The binder covers a patch of the target, a putative pterin-4-alpha-carbinolamine dehydratase from Pseudomonadota, where a helix bearing tyrosines and other hydrophobic side chains lies beside a strand edge and its neighboring loops. All structures and outcomes here are computed, so every effect on binding is a prediction rather than a measurement.

Target sequence: MEQLASQQCVHNDDSKKPLEDETRDSLLKEQLPEWNYDADKGEVSRKFKFKNYYHTMAFVNAVAWIANKQAHHPDLEVSYGHCLVRYTTHDAGNSLCLNDLICAAHIDTLEDNGNFGPNFQD

Starting minibinder, 93 residues: RRRYPPGDDDPQNAGVVVRVTNLDSGEVLEMGVRNFFRYARELADAGLPDTRLYATLPDESRPDLPPVSHVVTAGNAVPDPDNPDDYPIRLRV

The predicted pose of the binder on its target:
């Protein structure tokens, strides 16, 4: 499977297909190990931690940019020094689809690159 | 500029100042960031959940950088049952 962070979200009838269990579990384990999967909600989530609110909101702005570019939008819970990002595909009955994982992988690159905010290192 | 709450000396709030403009009233306040979340919640609880708050925050370690600004709707600051002193802001971006 090609790296998720190199893929782009697709918006067609296939994009609303819930991932098969084996494919989902393999992608999560191998490419998204920091994301928590909730089978009851059909959602993945990750809490990102930051030194202060400035860096937290700089991250939130970067997530918004990814969401607009991919046309696939997460729900966030934003606190002083952390942001919980949640993805599910509502049009698939609140199930986990490939676009959810593609967007999660793009968001992971923000942390790895350290390019957002003056000291986005942690 | 008027601080919120008046006379707040809480050390957790002393190092991070958020400039908050109530876009409905035009009032401008300065407060620590945790007080900003509480302020938003208190507006919502007082019957003003649709109040738009424009928040501007500098990175105090890098004053050469532009401040980050964002808008919060007061009703989106919600209690966290696992952390009752926190009022995370719900967003869909």
């Amino acid at each position: 499977m090609e790296q998720l962070a190199s893929q782009q979200c697709v918006h067609n009838d296939d994009s609303k297909k819930p991932l098969e269990d084996e494919t989902r579990d393999s992608l999560l384990k191998e490419q998204l190990p920091e994301w928590n999967y909730d089978a009851d909600k059909g959602e993945v989530s990750r809490k990102f931690k930051f030194k202060n609110y400035y860096h937290t909101m700089a991250f939130v702005n970067a997530v918004a940019w990814i969401a607009n570019k991919q046309a696939h939008h997460p729900d966030l819970e934003v606190s002083y020094g952390h942001c919980l990002v949640r993805y599910t595909t509502h049009d698939a009955g609140n199930s986990l689809c490939l676009n959810d994982l593609i967007c999660a992988a793009h968001i992971d690159t923000l942390e790895d690159n350290g390019n957002f905010g003056p000291n986005f290192q942690d | 500029r008027r601080r919120y709450p008046p006379g707040d000396d809480d050390p957790q709030n002393a190092g991070v100042v958020v400039r908050v403009t109530n876009l409905d009233s035009g009032e401008v306040l300065e407060m620590g960031v945790r007080n900003f979340f509480r302020y938003a919640r208190e507006l919502a609880d007082a019957g003003l959940p649709d109040t738009r708050l424009y928040a501007t925050l500098p990175d105090e370690s890098r004053p050469d950088l532009p401040p980050v600004s964002h808008v919060v709707t007061a009703g989106n600051a919600v209690p966290d049952p696992d952390n009752p002193d926190d009022y995370p802001i719900r967003l869909r971006v």

Each candidate is built on the current lead, initially this starting design, and compared with it. Replacements are always in the binder, and target residues are labeled as such.

Q: Loop residue L65 rests on target P118, while strand residue H70 hydrogen-bonds to target Y53 and lies against target Y53 and M57. What do L65→F and H70→L do?

A: The candidate is inferior by the score. It has no reliably modeled placement, so its contacts are unknown. Leucine cannot make histidine's side-chain hydrogen bond, which may contribute.

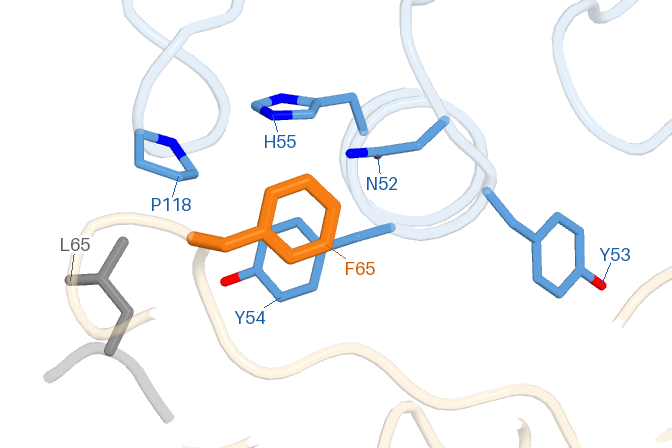
L65→F, overlaid on the earlier pose near target Y54 and P118, with the old side chain gray, the new one orange and target residues blue. Only one of the repeated predictions is pictured each time, with dashes for its possible hydrogen bonds; the discussion ignores those that don't recur across predictions.

Q: P67 has no steady target contact, whereas terminal V93 nestles among target V63, A64, P74 and L76. How do P67→L and V93→Y fare?

A: By the score they are inferior, and the binder's position is uncertain. Tyrosine may be too large for valine's hydrophobic niche, though losing the proline could also matter.

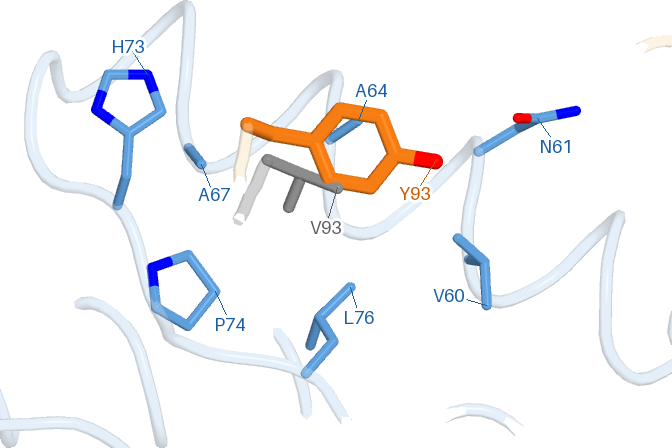
V93→Y beside target A64, P74 and L76.

Q: Helix residue F37 leans on target Y53, S79 and Y80. What if F37→N accompanies V93→F in that niche?

A: This pair is inferior by the score, with no trustworthy pose. A lost aromatic contact at 37 and crowding at 93 are both plausible causes.

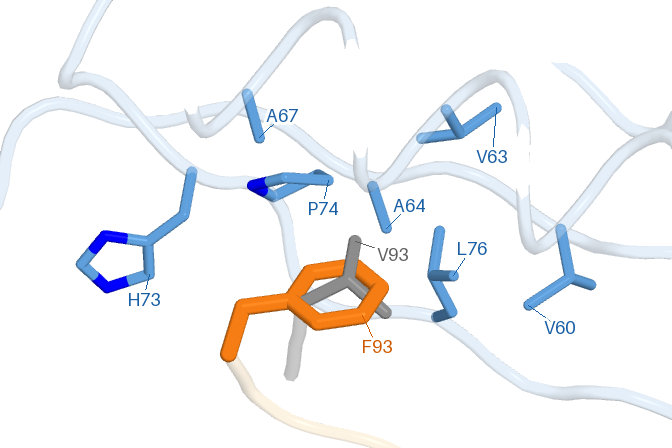
V93→F among target V63, A64, P74 and L76.

Q: Strand residues P58 and R90 only graze the target, the first at its Y54 and the second at its L76 and E77. What follows from P58→V and R90→T?

A: The result is far superior by the score and becomes the current lead. Both positions still make little contact, but binder Q12 gains hydrogen bonds to the backbone of target F50 and K51, and binder N13 to that of target Y53. Valine and threonine favor strands, so either or both may steady the binder's sheet.

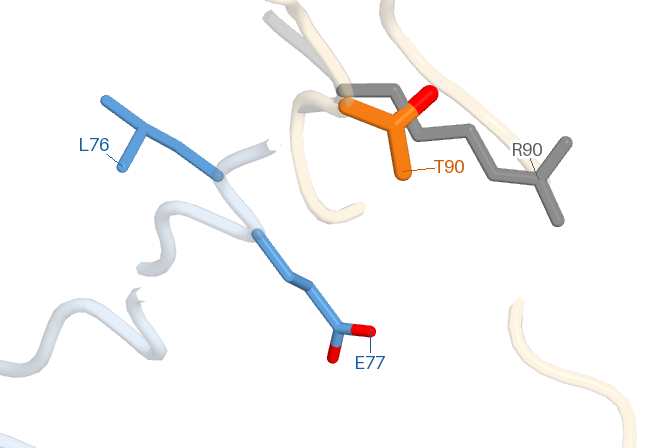
R90→T next to target L76 and E77.

Q: What does H70→F do alone, where histidine touches target Y53 and M57 and hydrogen-bonds to the tyrosine?

A: It is inferior by the score. Phenylalanine keeps both packing contacts but loses the hydrogen bond, and binder D86 lets go of target Y80. The site seems to prefer a ring with a polar atom.

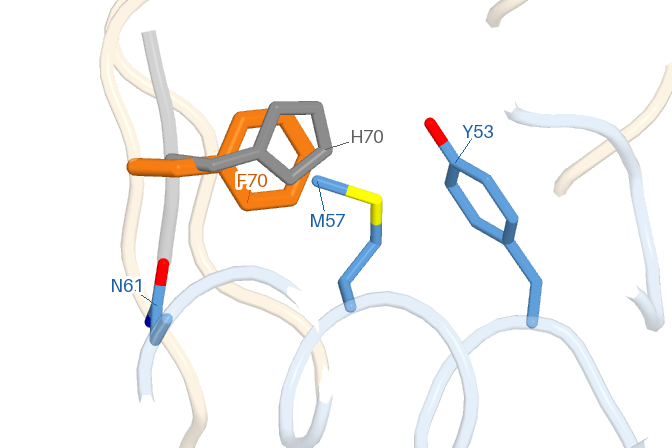
H70→F near target Y53, M57 and N61.

Q: V58 just brushes target Y54. How does V58→M compare?

A: The score is about level, and valine stays. Methionine touches the tyrosine just as lightly, so its length apparently adds nothing.

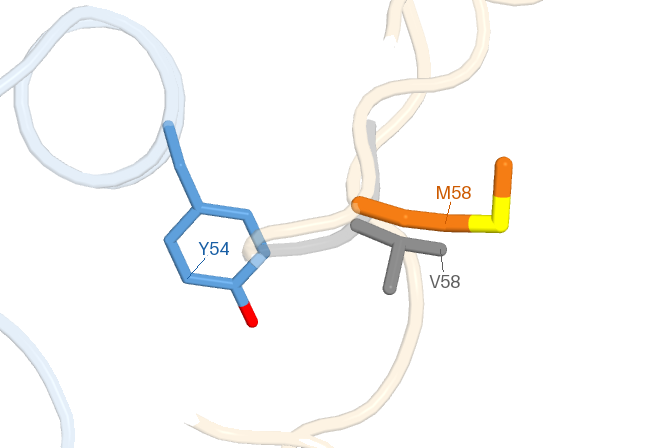
V58→M beside target Y54.

Q: Q12 hydrogen-bonds to the backbone of target F50 and K51, and D64 has no regular target partner. What about Q12→L with D64→L?

A: This candidate is far inferior by the score. L12 only skims target K51 and N52, binder R62 comes near the like-charged target K51, and backbone hydrogen bonds from binder S69 to target N61 and binder V93 to target P74 disappear. Making polar loop positions hydrophobic may disturb the wider fit, though neither replacement can be singled out.

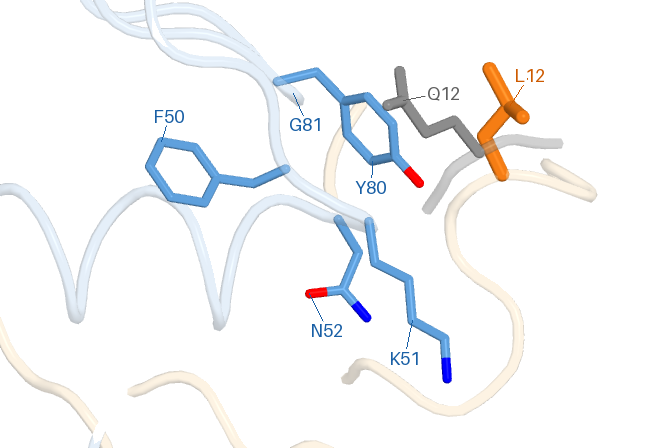
Q12→L near target F50, K51 and N52.

Q: H70 sits on target Y53 and M57, and T90 grazes target L76 and E77. Where do H70→W and T90→I rank?

A: They rank far inferior by the score. W70 keeps target M57 but loses both packing and bonding with target Y53, while I90 remains marginal. The lost tyrosine contact is the likelier cause.

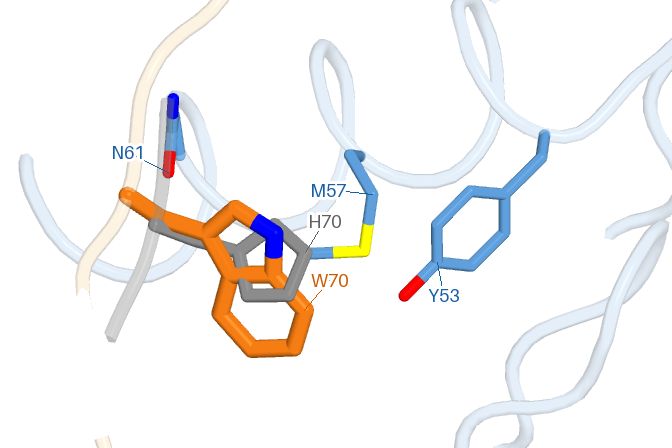
H70→W with target Y53, M57 and N61.

Q: P88, in the strand that pairs with the target, lies against target E77. What is the effect of P88→V?

A: It is superior by the score and joins V58 and T90 in the current lead. Valine only brushes target V78 and S79, so contacts do not explain the gain. Its backbone may suit a strand better than proline's.

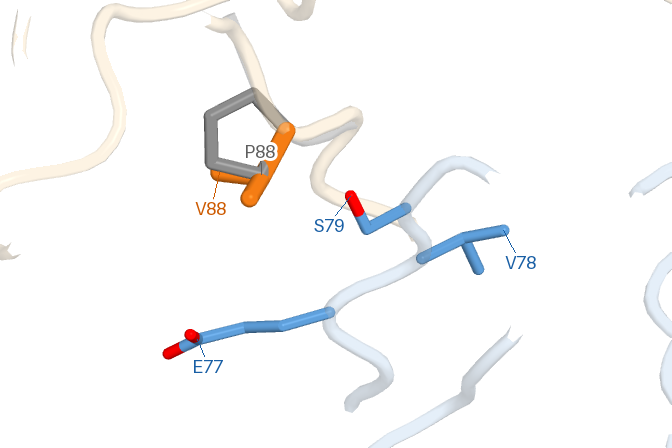
P88→V alongside target E77, V78 and S79.

Q: T90 lightly meets target L76 and E77, and R92 hydrogen-bonds to target H90. What comes of T90→L and R92→L?

A: The score hardly moves, and neither is kept. L92 loses that bond, and binder V93 loses its backbone bond to target P74. New packing, of L90 on target E77 and binder L91 on target V78, may compensate.

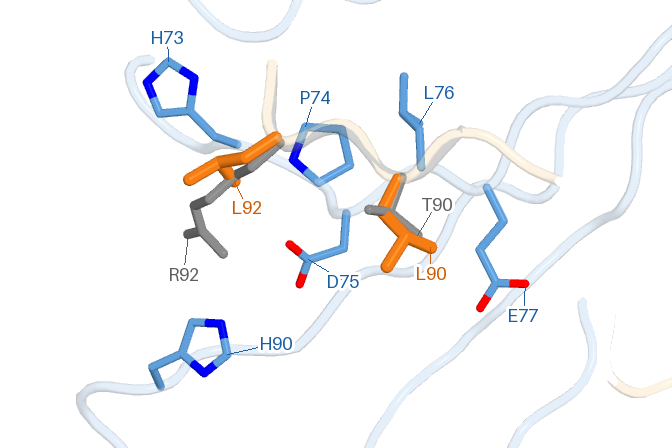
R92→L and T90→L near target D75, E77 and H90.

Q: Q12 bonds to the backbone of target F50 and K51, and L65 now rests on target Y54. How do Q12→D and L65→E perform?

A: They roughly tie with the current lead, which stands. D12 gives up the hydrogen bonds, while E65 still lies on the tyrosine. This suggests that glutamine's bonds are dispensable.

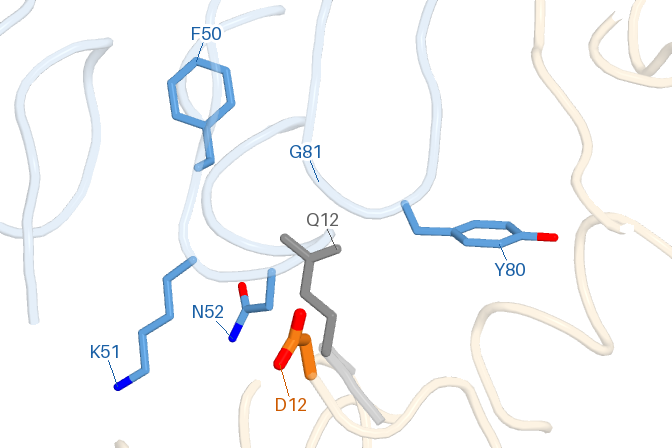
Q12→D beside target F50, K51 and N52.

Q: I89 pairs with target V78 through a backbone hydrogen bond. What does I89→L change?

A: Little, by the score, and it is not adopted here. Leucine keeps the bond, as expected for a contact between main-chain atoms.

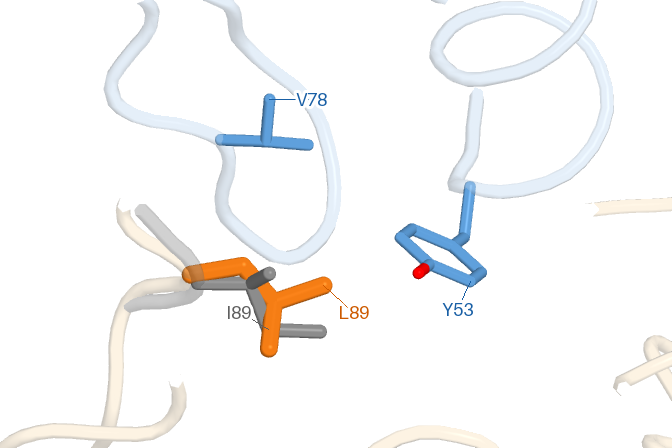
I89→L near target Y53 and V78.

Q: And Q12→D together with I89→L, where the old residues bond to the target backbone at F50 and K51 and at V78?

A: The score is again about even, leaving the current lead in place. D12 only grazes target K51 and N52, and L89 preserves the strand pairing, so both appear tolerated.

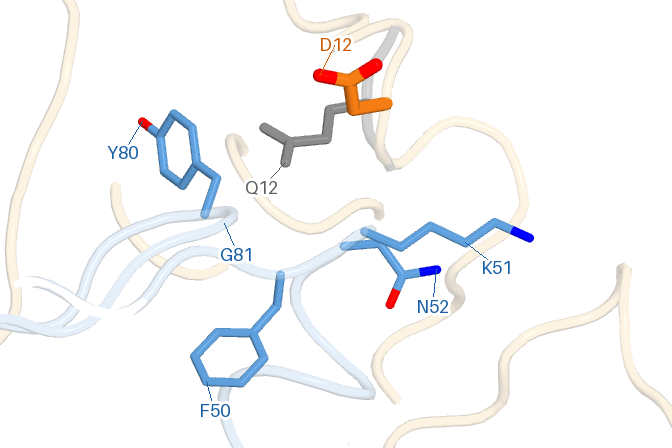
Q12→D with target F50, K51, N52 and Y80.

Q: H70 engages target Y53 and M57, and V93 occupies the niche of target V63, A64, P74 and L76. What happens with H70→M and V93→N?

A: The candidate is inferior by the score. M70 retains only target M57, and N93 touches only target H73, without valine's backbone bonds. Polar asparagine probably suits the niche poorly, but losses at either site could be responsible.

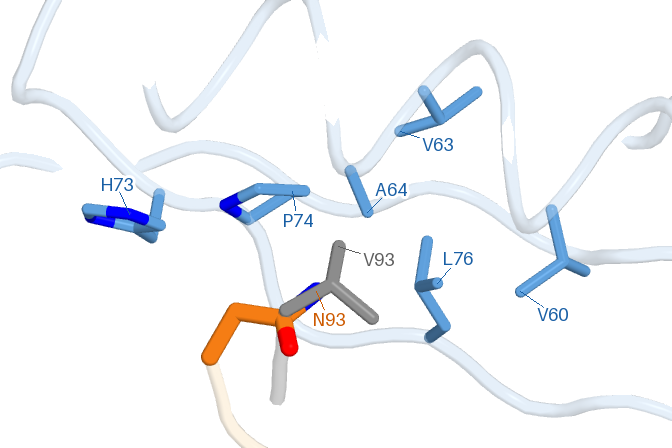
V93→N near target V63, H73, P74 and L76.

Q: Strand residue V68 lies across target Y54, M57 and A58. How does V68→W turn out?

A: It is comparable by the score, so valine remains. Tryptophan adds a hydrogen bond to target Y54 but leaves target M57. Binder L91 gains contact with target V78, and binder S69 loses its bond to target N61. These exchanges seem to cancel.

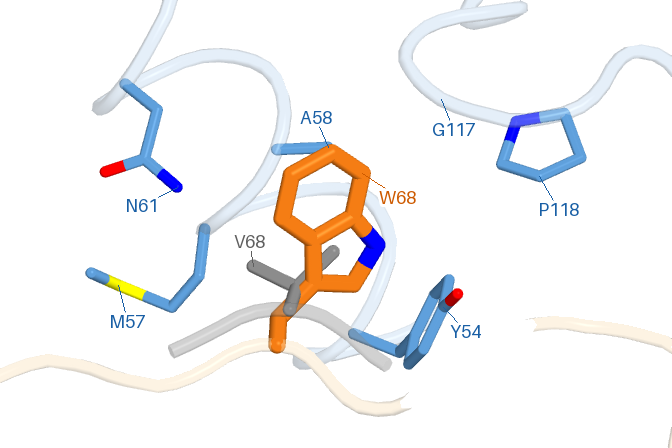
V68→W beside target Y54, M57 and A58.

Q: F37 contacts target Y53, S79 and Y80, and L65 contacts target Y54. What results from F37→A and L65→M?

A: By the score, the pair is far inferior. M65 keeps its tyrosine contact, but A37 has no steady hold on the target. Removing the large ring is the probable cause.

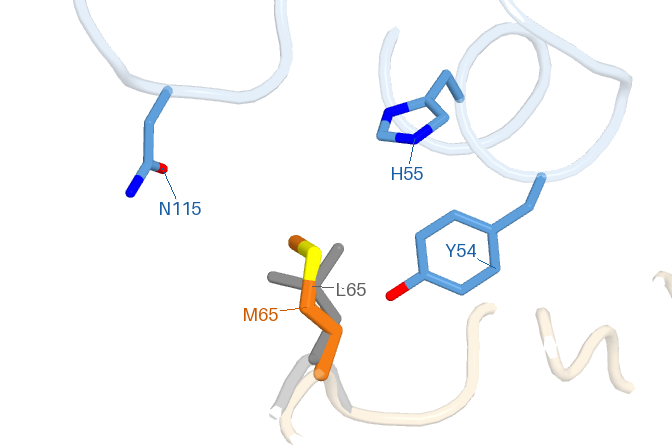
L65→M near target Y54, H55 and N115.

Q: What if Q12→D, at the glutamine bonded to target F50 and K51, comes with V58→L, at the valine skimming target Y54?

A: The score is essentially unchanged, and neither is carried forward. D12 again loses the bonds and L58 hardly reaches the tyrosine, suggesting some latitude at both sites.

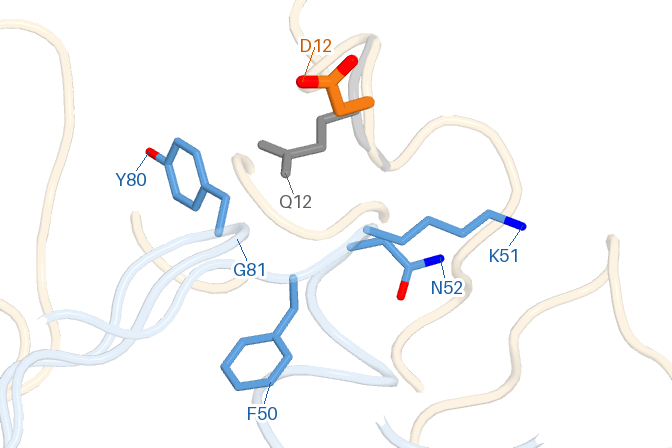
Q12→D next to target F50, K51 and N52.

Q: Strand residue A77 has no steady target contact, and I89 shares a backbone bond with target V78. How do A77→V and I89→L fare?

A: They are superior by the score, and both are kept. L89 retains the bond and also presses against target V78, while V77 stays out of steady contact. Since I89→L alone is neutral, the gain seems to need V77, perhaps through a firmer sheet.

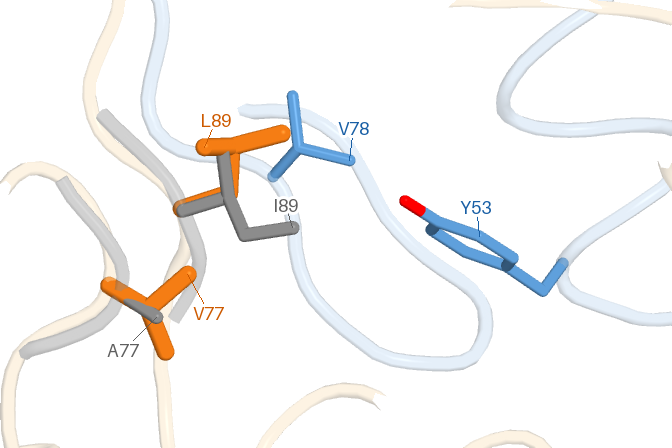
I89→L and A77→V, with target Y53 and V78.

That candidate is the best overall, far superior to the start by the score, with a confidently predicted interface. It carries P58→V, A77→V, P88→V, I89→L and R90→T.

Final sequence: RRRYPPGDDDPQNAGVVVRVTNLDSGEVLEMGVRNFFRYARELADAGLPDTRLYATLVDESRPDLPPVSHVVTAGNVVPDPDNPDDYVLTLRV

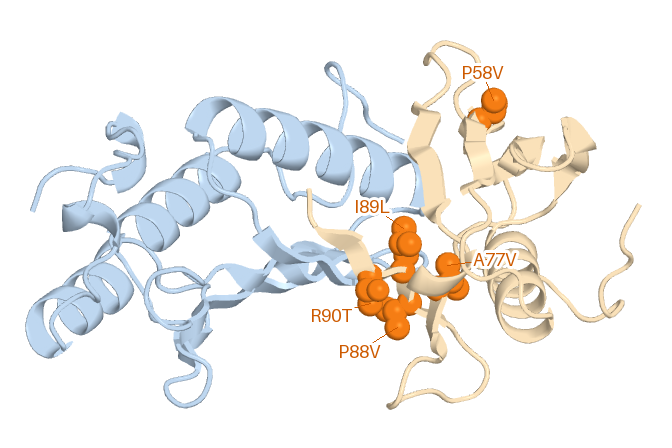
The final complex, with the target pale blue, the binder pale orange and side chains that differ from the start as orange spheres.

The predictions favor a binder that surrounds target Y53, with phenylalanine at binder position 37 and hydrogen-bonding histidine at 70, while binder L57 and V68 cover target Y54 and M57. They favor a strand whose leucines at 89 and 91 pair with and pack against target V78 and L76, followed by a compact valine at 93 in the hydrophobic niche.

Around those contacts, they favor strand-forming residues: valine at binder 58, 77 and 88 and threonine at 90, although only the gain at 88 comes from a lone replacement. They disfavor replacing H70 with a hydrophobic residue and keeping proline at 88. On the less certain evidence of paired replacements, they also argue against proline at 58, a small side chain at 37, an aromatic or polar one at 93, and leucines at both 12 and 64.